# Mutations in a minibinder against peptide-methionine (R)-S-oxide reductase

Target, peptide-methionine (R)-S-oxide reductase: MSGKDQVMDQEAARRSEEEWRHCLLPQAYRVLREHGTERPGSSPLNGEKRAGTYHCAGCGAPLFDSVTKFESGTGWPSFFRPVEGAVATTTDRAHGMVRTEVHCASCHGHLGHVFPDGPPPTGMRFCMNGVALRFEPAPDQPAG

Starting binder: QTWKEKQAEMKKPLAQFQKLVREEKRLERLLEKDPKNPKIIRQYLENQEKIDKLKFYMKLKFGN

Computed backbone of the complex, before any changes:
Amino acid sequence: MSGKDQVMDQEAARRSEEEWRHCLLPQAYRVLREHGTERPGSSPLNGEKRAGTYHCAGCGAPLFDSVTKFESGTGWPSFFRPVEGAVATTTDRAHGMVRTEVHCASCHGHLGHVFPDGPPPTGMRFCMNGVALRFEPAPDQPAG
Amino acid sequence: QTWKEKQAEMKKPLAQFQKLVREEKRLERLLEKDPKNPKIIRQYLENQEKIDKLKFYMKLKFGN
């Protein structure tokens, strides 16, 4: 599919959970809407090196630029900075720990968590579930 | 601690997790051939418990 077919859906914030269940692959629904976590190492995006943009798999909003992607070693796609205004955070106190949850600012789908243990320049590691992302290669990049 | 040193520490549980996933696939193939073998079933369930524990640890420590 070309990047044109996954343009941001500005009405996604109004979708019901039943509509989300029908338009998302089951693994993406479990992460974006049910706050699940994919297995470490499972995402093909762990090895994605091409220039391009990572979009929300739910609503199509651009979330991360490939230039901010880095190898974390954790088995989850990792970025040191989001597209400005693309994500929002909440405090996650589950499991007796305090973590910073990250979600799409447009459709509120859960993406993952952010940690202050990342590389320069930000020192931040946005640890994202690959099933919550869709990669759009930059023009003139070979298909994956 | 430098970023490279942090990265090296983050890789250790992933390597172990990948080993457990390879064992999972091996046991699944054995179960296809002999689905009711109690030794293979026990090994599979023990491996799944290890996967679940390590996945939960990695979720809490490193990310998701």
């Amino acid at each position: 599919m070309s990047g044109k077919d996954q343009v941001m859906d500005q009405e996604a914030a109004r979708r019901s959970e039943e509509e989300w269940r029908h338009c998302l692959l089951p693994q993406a629904y479990r992460v974006l809407r049910e706050h699940g976590t994919e297995r470490p190492g499972s995402s093909p995006l762990n090895g994605e090196k091409r220039a391009g943009t990572y979009h929300c798999a739910g609503c199509g909003a651009p979330l991360f630029d490939s230039v901010t992607k880095f190898e974390s070693g954790t088995g989850w796609p990792s970025f040191f900075r989001p597209v400005e205004g693309a994500v929002a955070t909440t405090t996650d106190r589950a499991h007796g720990m305090v973590r910073t949850e990250v979600h799409c600012a447009s459709c509120h789908g859960h993406l993952g968590h952010v940690f202050p243990d990342g590389p320069p320049p930000t020192g931040m590691r946005f640890c994202m579930n690959g099933v919550a992302l869709r990669f759009e290669p930059a023009p003139d990049q070979p298909a994956g | 601690q430098t970023w490279k040193e942090k990265q090296a520490e983050m890789k250790k549980p992933l390597a172990q997790f990948q080993k457990l996933v390879r064992e999972e696939k091996r046991l699944e193939r054995l179960l296809e051939k002999d689905p009711k073998n109690p030794k293979i079933i026990r090994q599979y369930l023990e491996n799944q418990e290890k996967i679940d524990k390590l996945k939960f640890y990695m979720k809490l420590k490193f990310g998701n």

All structures and binding outcomes described here were computed, and none was measured.

## V21A

Binding was evaluated for V21A, which was predicted to neither help nor hurt. V21, in binder helix 1, only grazed target R39, and alanine made no lasting contact, so little appeared to be lost. The parent was retained.

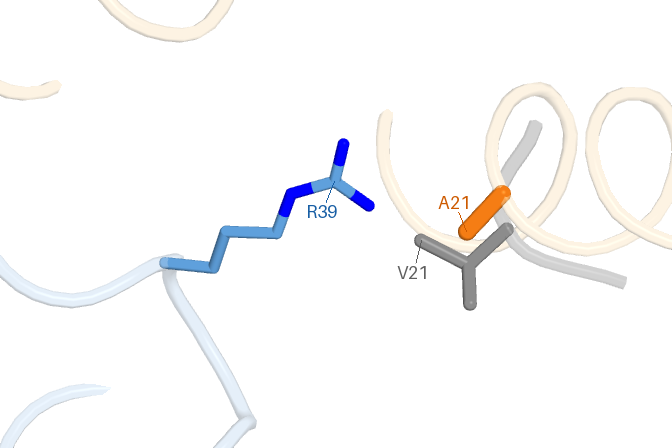
V21A beside target R39, with the old side chain in gray, the new one in orange and target residues in blue. Throughout, dashed lines are the polar contacts of just the one model drawn; only those that persist from model to model count as bonds in the text.

## F17A

Predicted affinity after F17A was greatly reduced. The helix 1 phenylalanine had rested against target R39 and P40, and without it the binder could not be placed reliably. Arginine and proline both stack well with aromatic rings, which a methyl group probably could not replace. The mutant was discarded.

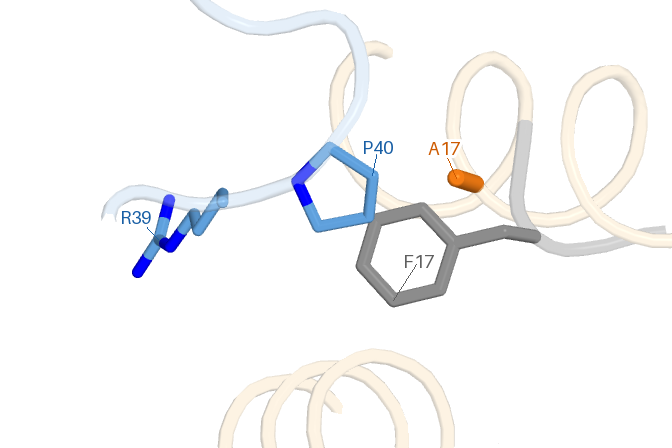
F17A with target R39 and P40.

## E24K, K59E and F62K

When E24K, K59E and F62K were introduced, the modelled complex was much weaker, and its arrangement was uncertain. In the parent, E24 in helix 1 formed a salt bridge with target R39, while the backbones of K59 in helix 2 and F62 in the C-terminal loop hydrogen-bonded to target R99 and R125, respectively. Lysine at 24 may have repelled R39, but the three effects could not be separated. None was kept.

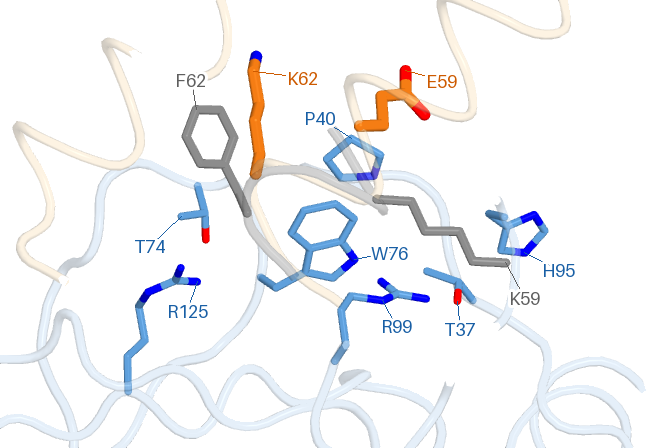
F62K and K59E with target residues including W76, R99 and R125.

## M58W

M58W was predicted to hurt binding severely. The helix 2 methionine lay against target P40, and tryptophan reached W76 as well. Binder K59 also gained contact with target M97, but binder L60 left target H95 and binder N64 lost its hydrogen bond to target N129. The bulky indole may have displaced this end of the binder. The parent was retained.

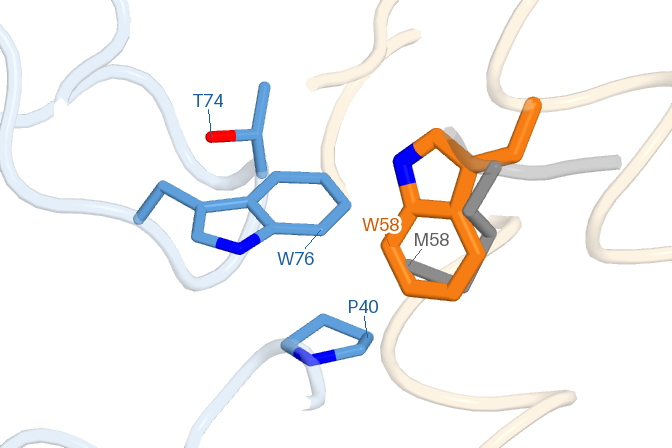
M58W with target P40, T74 and W76.

## N64S

Computed affinity improved after N64S. The C-terminal asparagine had contacted target T37, W76 and C127, hydrogen-bonding to N129 and the C127 backbone. Serine lost the latter bond but kept the one to N129, added one to W76 and touched M128. Binder K55 and K59 also settled against target T37. A smaller polar residue apparently fitted this site better, and the mutant became the parent.

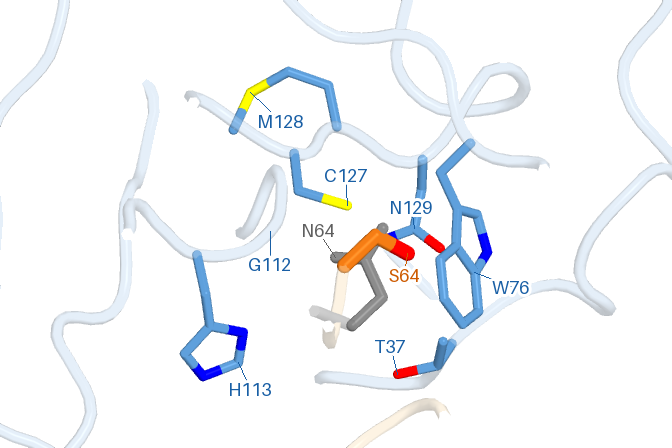
N64S with target residues including T37, W76, C127, M128 and N129.

## K59M

With K59M, the modelled complex was essentially no different in strength. Both residues leaned on target T37 and hydrogen-bonded to target R99 through the backbone, suggesting that the positive charge was dispensable. The mutation was not carried forward.

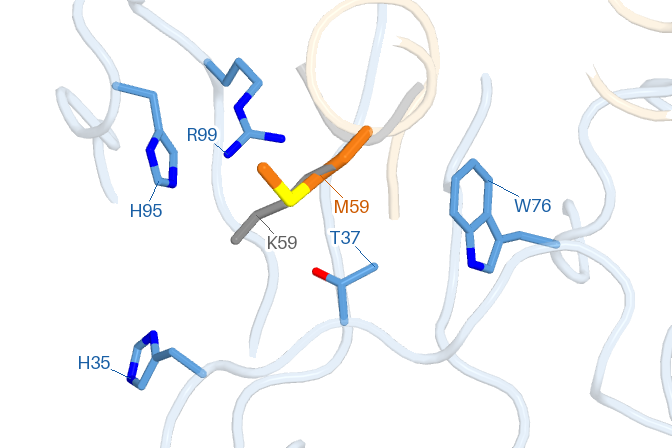
K59M with target residues including T37 and R99.

## M10N, K55F and K59M

Binding was evaluated for M10N, K55F and K59M, which together helped in the prediction. In helix 1, M10 had touched target T74 and R125, whereas asparagine hydrogen-bonded to the S72 backbone and lay against G73 and T74. In helix 2, K55 had contacted target T37 and R39, with a hydrogen bond to the T37 backbone; phenylalanine covered T37, E38 and P40. Position 59 kept its contacts.

Because K59M alone had been neutral, the gain plausibly came from the new hydrogen bond at 10, the ring at 55, or both. This mutant became the parent.

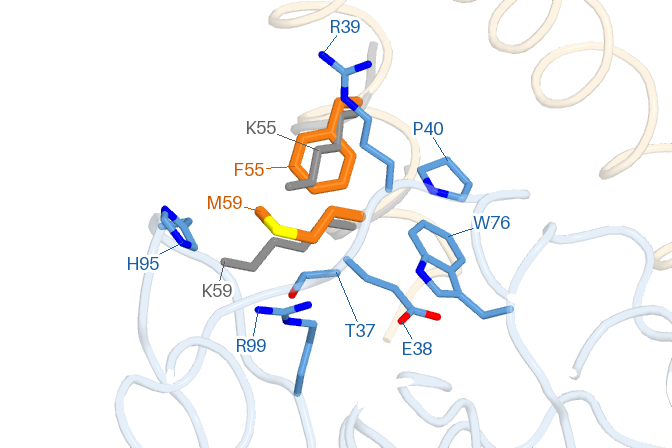
K55F and K59M with target residues including T37, E38, P40 and R99.

## F55L

Predicted affinity fell after F55L. Leucine held on to target P40 but lost T37 and E38, although binder W3 gained contact with target S72. The broad face of the ring seemed to matter more than hydrophobicity alone. F55 was retained.

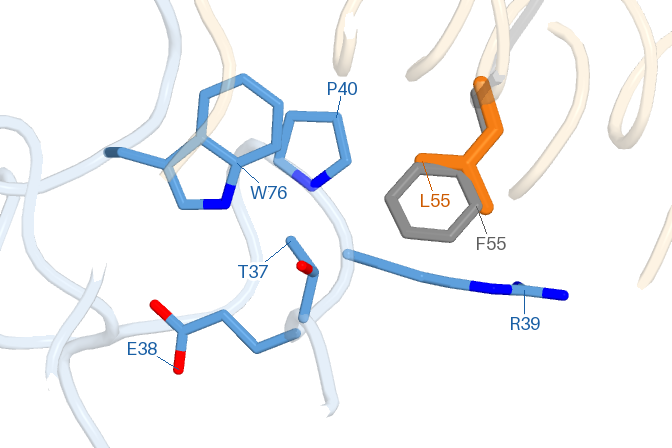
F55L with target residues including T37, E38 and P40.

## Q7V, F17Y and Q43E

When Q7V, F17Y and Q43E were introduced, the complex was predicted to be about as tight as before. At position 7 in helix 1, valine touched target E71 and S72 but lacked glutamine's hydrogen bond to the E71 backbone. Y17 preserved the ring contacts with target R39 and P40 and added a hydrogen bond to R39. Position 43, in helix 2, made no persistent contact in either form, and binder F55 lost target E38. Gains and losses may have cancelled, and the parent was retained.

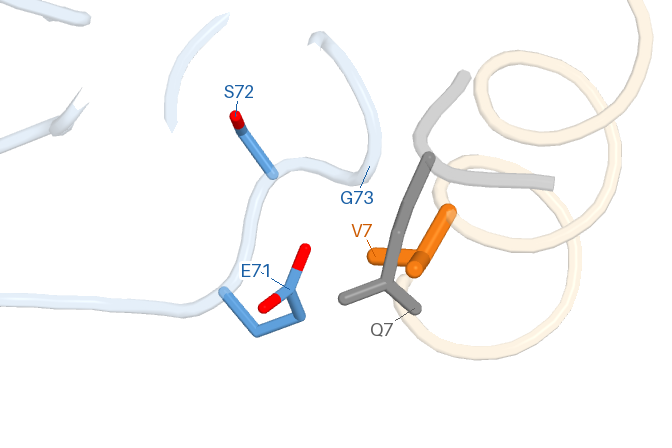
Q7V with target E71, S72 and G73.

## E24L, F56M and M58L

The combination of E24L, F56M and M58L was computed to hurt binding. Leucine at 24 removed the salt bridge to target R39, and leucine at 58 kept target W76 but lost P40. M56, in helix 2, touched target H95 as phenylalanine had. The lost charge pair or the poorer reach at 58 could each have contributed. The mutant was discarded.

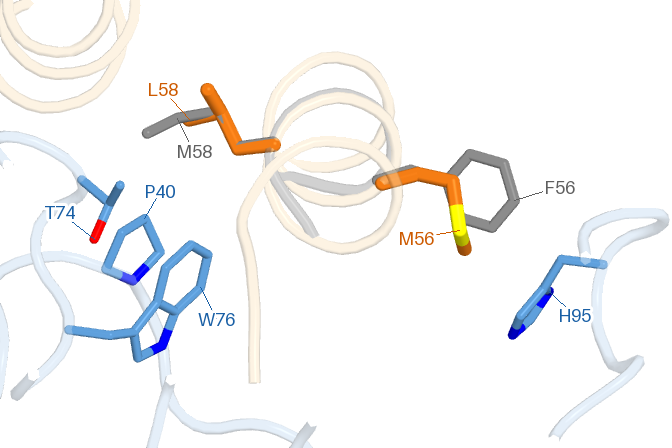
M58L and F56M with target P40, T74, W76 and H95.

## K11S, E24Q and G63V

Modelled affinity dropped sharply after K11S, E24Q and G63V. Shortening K11 in helix 1 nearly removed its contact with target G73, and neutral Q24 no longer paired with target R39. G63, in the C-terminal loop, had only skimmed the target, whereas valine pressed against T37, W76 and C127. Binder K6, L14 and F56 lost target D117, T74 and H95, respectively. This suggested a shifted binder, although no single mutation could be blamed. None was kept.

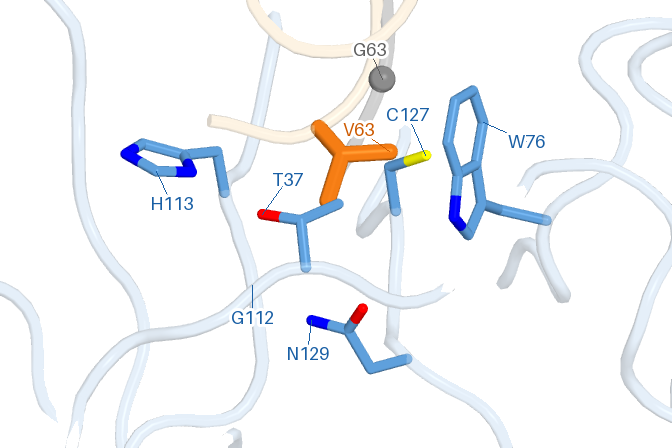
G63V with target residues including T37, W76 and C127.

## G63F

When G63F was introduced alone, the predicted complex was weaker. The ring contacted target W76, F115 and C127, but binder K6, Q7 and L14 lost target D117, S72 and T74, respectively. Filling the space beside the glycine may have pushed helix 1 out of position. G63 was retained.

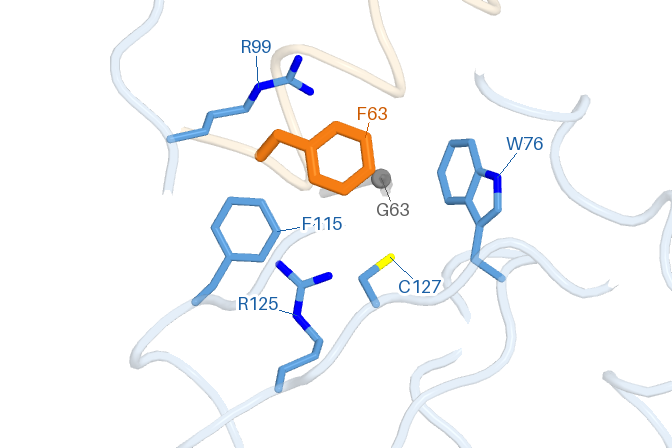
G63F with target residues including W76, F115 and C127, the old binder being superimposed on the new pose.

## W3I, L14S and F17M

Binding was evaluated for W3I, L14S and F17M, all in helix 1, which together were predicted to hurt it greatly. W3 had spanned target F70, G118 and P119, while isoleucine reached only P119. S14 replaced leucine's packing against target P40, T74 and G75 with hydrogen bonds to the G73 and T74 backbones. M17 kept target P40 but lost R39, and binder S64 lost its bond to target W76. The new polar contacts apparently did not compensate for the combined loss of packing. The parent was retained.

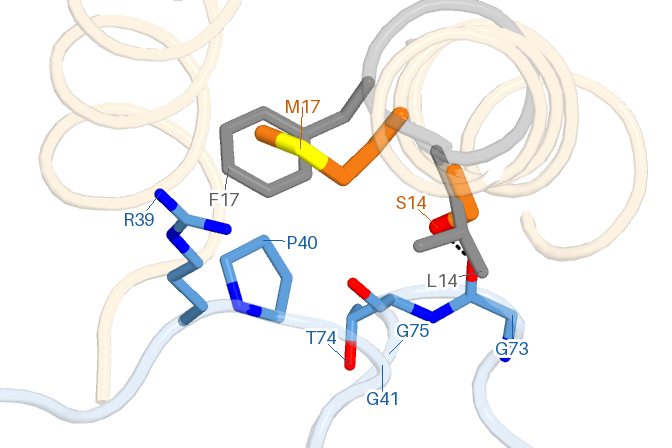
L14S and F17M with target residues including R39, P40, G73, T74 and G75.

## K61T

Predicted affinity rose after K61T. At this position, the end of helix 2, both lysine and threonine made only marginal contact with target F115, so the contacts did not explain the gain. The mutant became the parent.

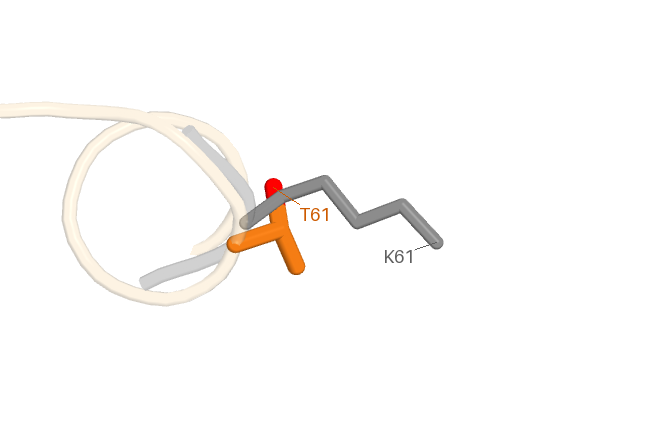
K61T, with no target residue near enough to be drawn.

## Q7K, M59E and S64N

With Q7K, M59E and S64N, the computed complex was weaker. K7 touched target E71 and S72 but lost the hydrogen bond to the E71 backbone, while E59 added one to target T37. N64 bonded to the backbones of target T37, C127 and M128 but gave up serine's bond to W76. Binder K11 also left target G73. The result agreed with the earlier preference for serine at 64, without isolating it. The mutant was discarded.

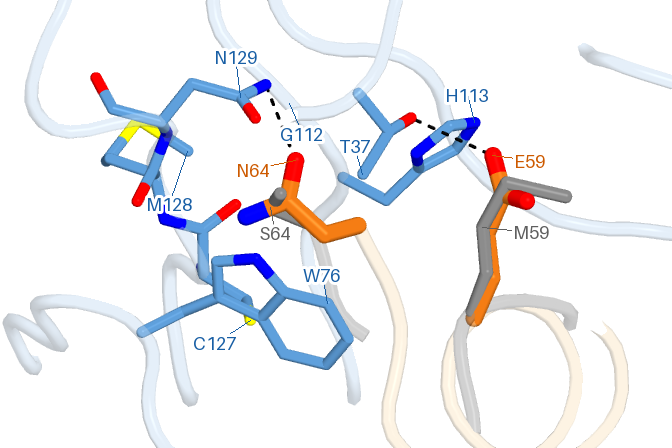
S64N and M59E with target residues including T37, W76, C127, M128 and N129.

## W3R, F56H and G63M

Together, W3R, F56H and G63M were predicted to hurt binding severely. R3 kept target P119 but lost F70 and G118, and H56 made no stable contact with target H95. M63 extended to target T37, W76 and C127 through N129, while binder S64 lost W76 altogether. Methionine may have crowded out its neighbour, although the aromatic replacements could also have been costly. A new salt bridge from binder K6 to target D117 did not offset the losses, and the parent was retained.

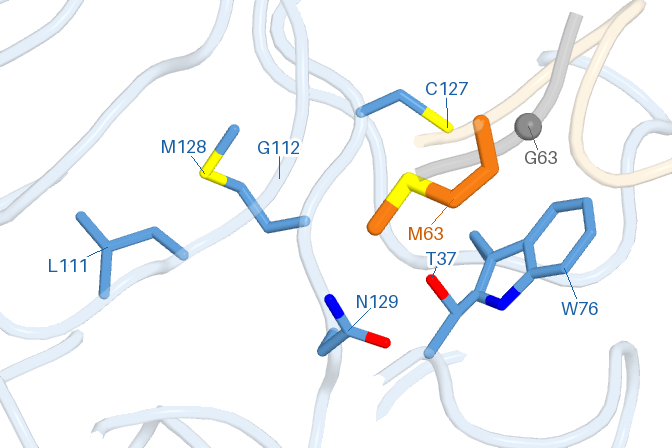
G63M with target residues including T37, W76, C127, M128 and N129.

## V21E

Modelled affinity after V21E was about the same. Glutamate formed a salt bridge with target R39, which valine had only brushed. Since binder E24 already paired with that arginine, another acid may have had little to add. The mutation was not kept.

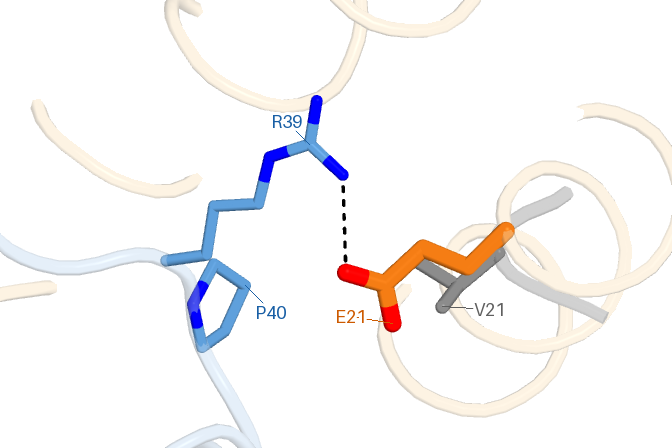
V21E with target R39 and P40.

## S64V

When S64V was introduced, the predicted complex was weaker. Valine fitted against target T37, W76, C127, M128 and N129 and kept the backbone hydrogen bond to H113, but serine's bonds to W76 and N129 disappeared. Extra nonpolar contact seemed a poor substitute for the hydroxyl. S64 was retained.

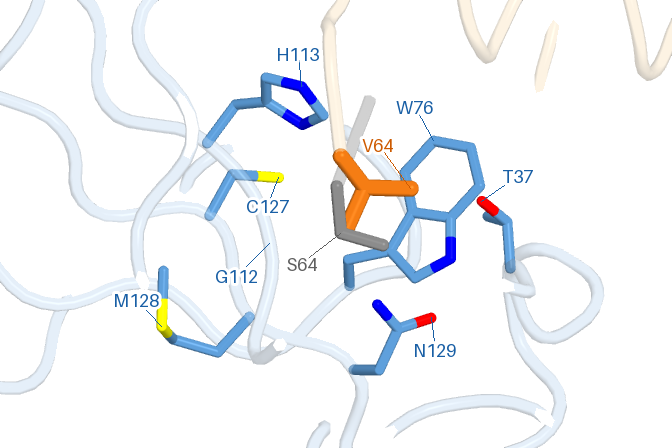
S64V with target residues including W76, H113 and N129.

## M58I

M58I was computed to hurt binding greatly. Isoleucine still touched target P40 and W76, but binder F55 lost target E38, binder F62 lost W76, and binder S64 no longer hydrogen-bonded to W76. As with tryptophan earlier, a side chain less slender and flexible than methionine appeared to disturb its neighbours. The parent was retained.

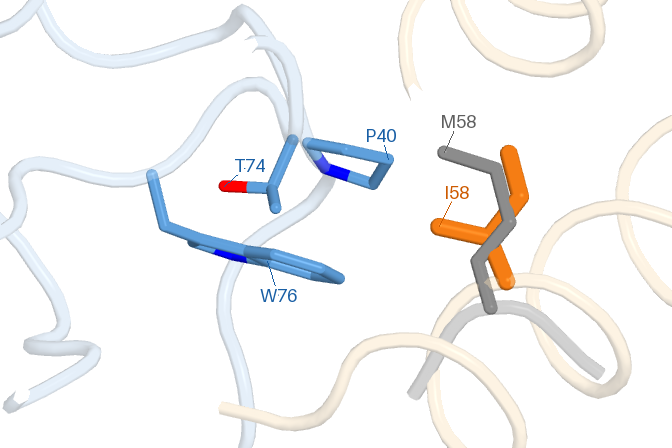
M58I with target P40, T74 and W76.

## Final design

The best design carried M10N, K55F, K59M, K61T and N64S. It was predicted to bind far better than the starting binder, with a confidently modelled interface.

Final binder: QTWKEKQAENKKPLAQFQKLVREEKRLERLLEKDPKNPKIIRQYLENQEKIDKLFFYMMLTFGS

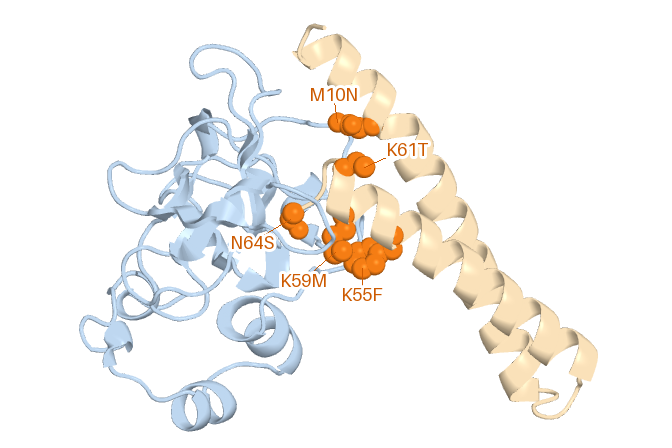
The final complex, with the target in pale blue, the binder in pale orange and side chains that differ from the start as orange spheres.

## What the predictions favored

Against the target's T37–P40 loop, the predictions favored aromatic rings at binder positions 17 and 55, with unbranched methionine at 58 contacting P40 and W76. Near target W76, C127 and N129, they favored a compact binder tail, with glycine at 63 and a small hydrogen-bonding serine at 64. Threonine was preferred to lysine at 61 for reasons that remained unclear.

Support for other binder positions came only from combined mutations. It pointed to W3 over target F70, G118 and P119, N10 bonding to the S72 backbone, L14 against P40, T74 and G75, E24 opposite R39, and F62 against T74 and W76. Position 21 tolerated alanine or glutamate, and position 59 accepted lysine or methionine.

The predictions argued against removing the rings at 17 and 55, placing branched or bulky residues at 58, enlarging 63, or making 64 nonpolar. Added contacts were not enough in themselves, particularly when they came at the expense of others.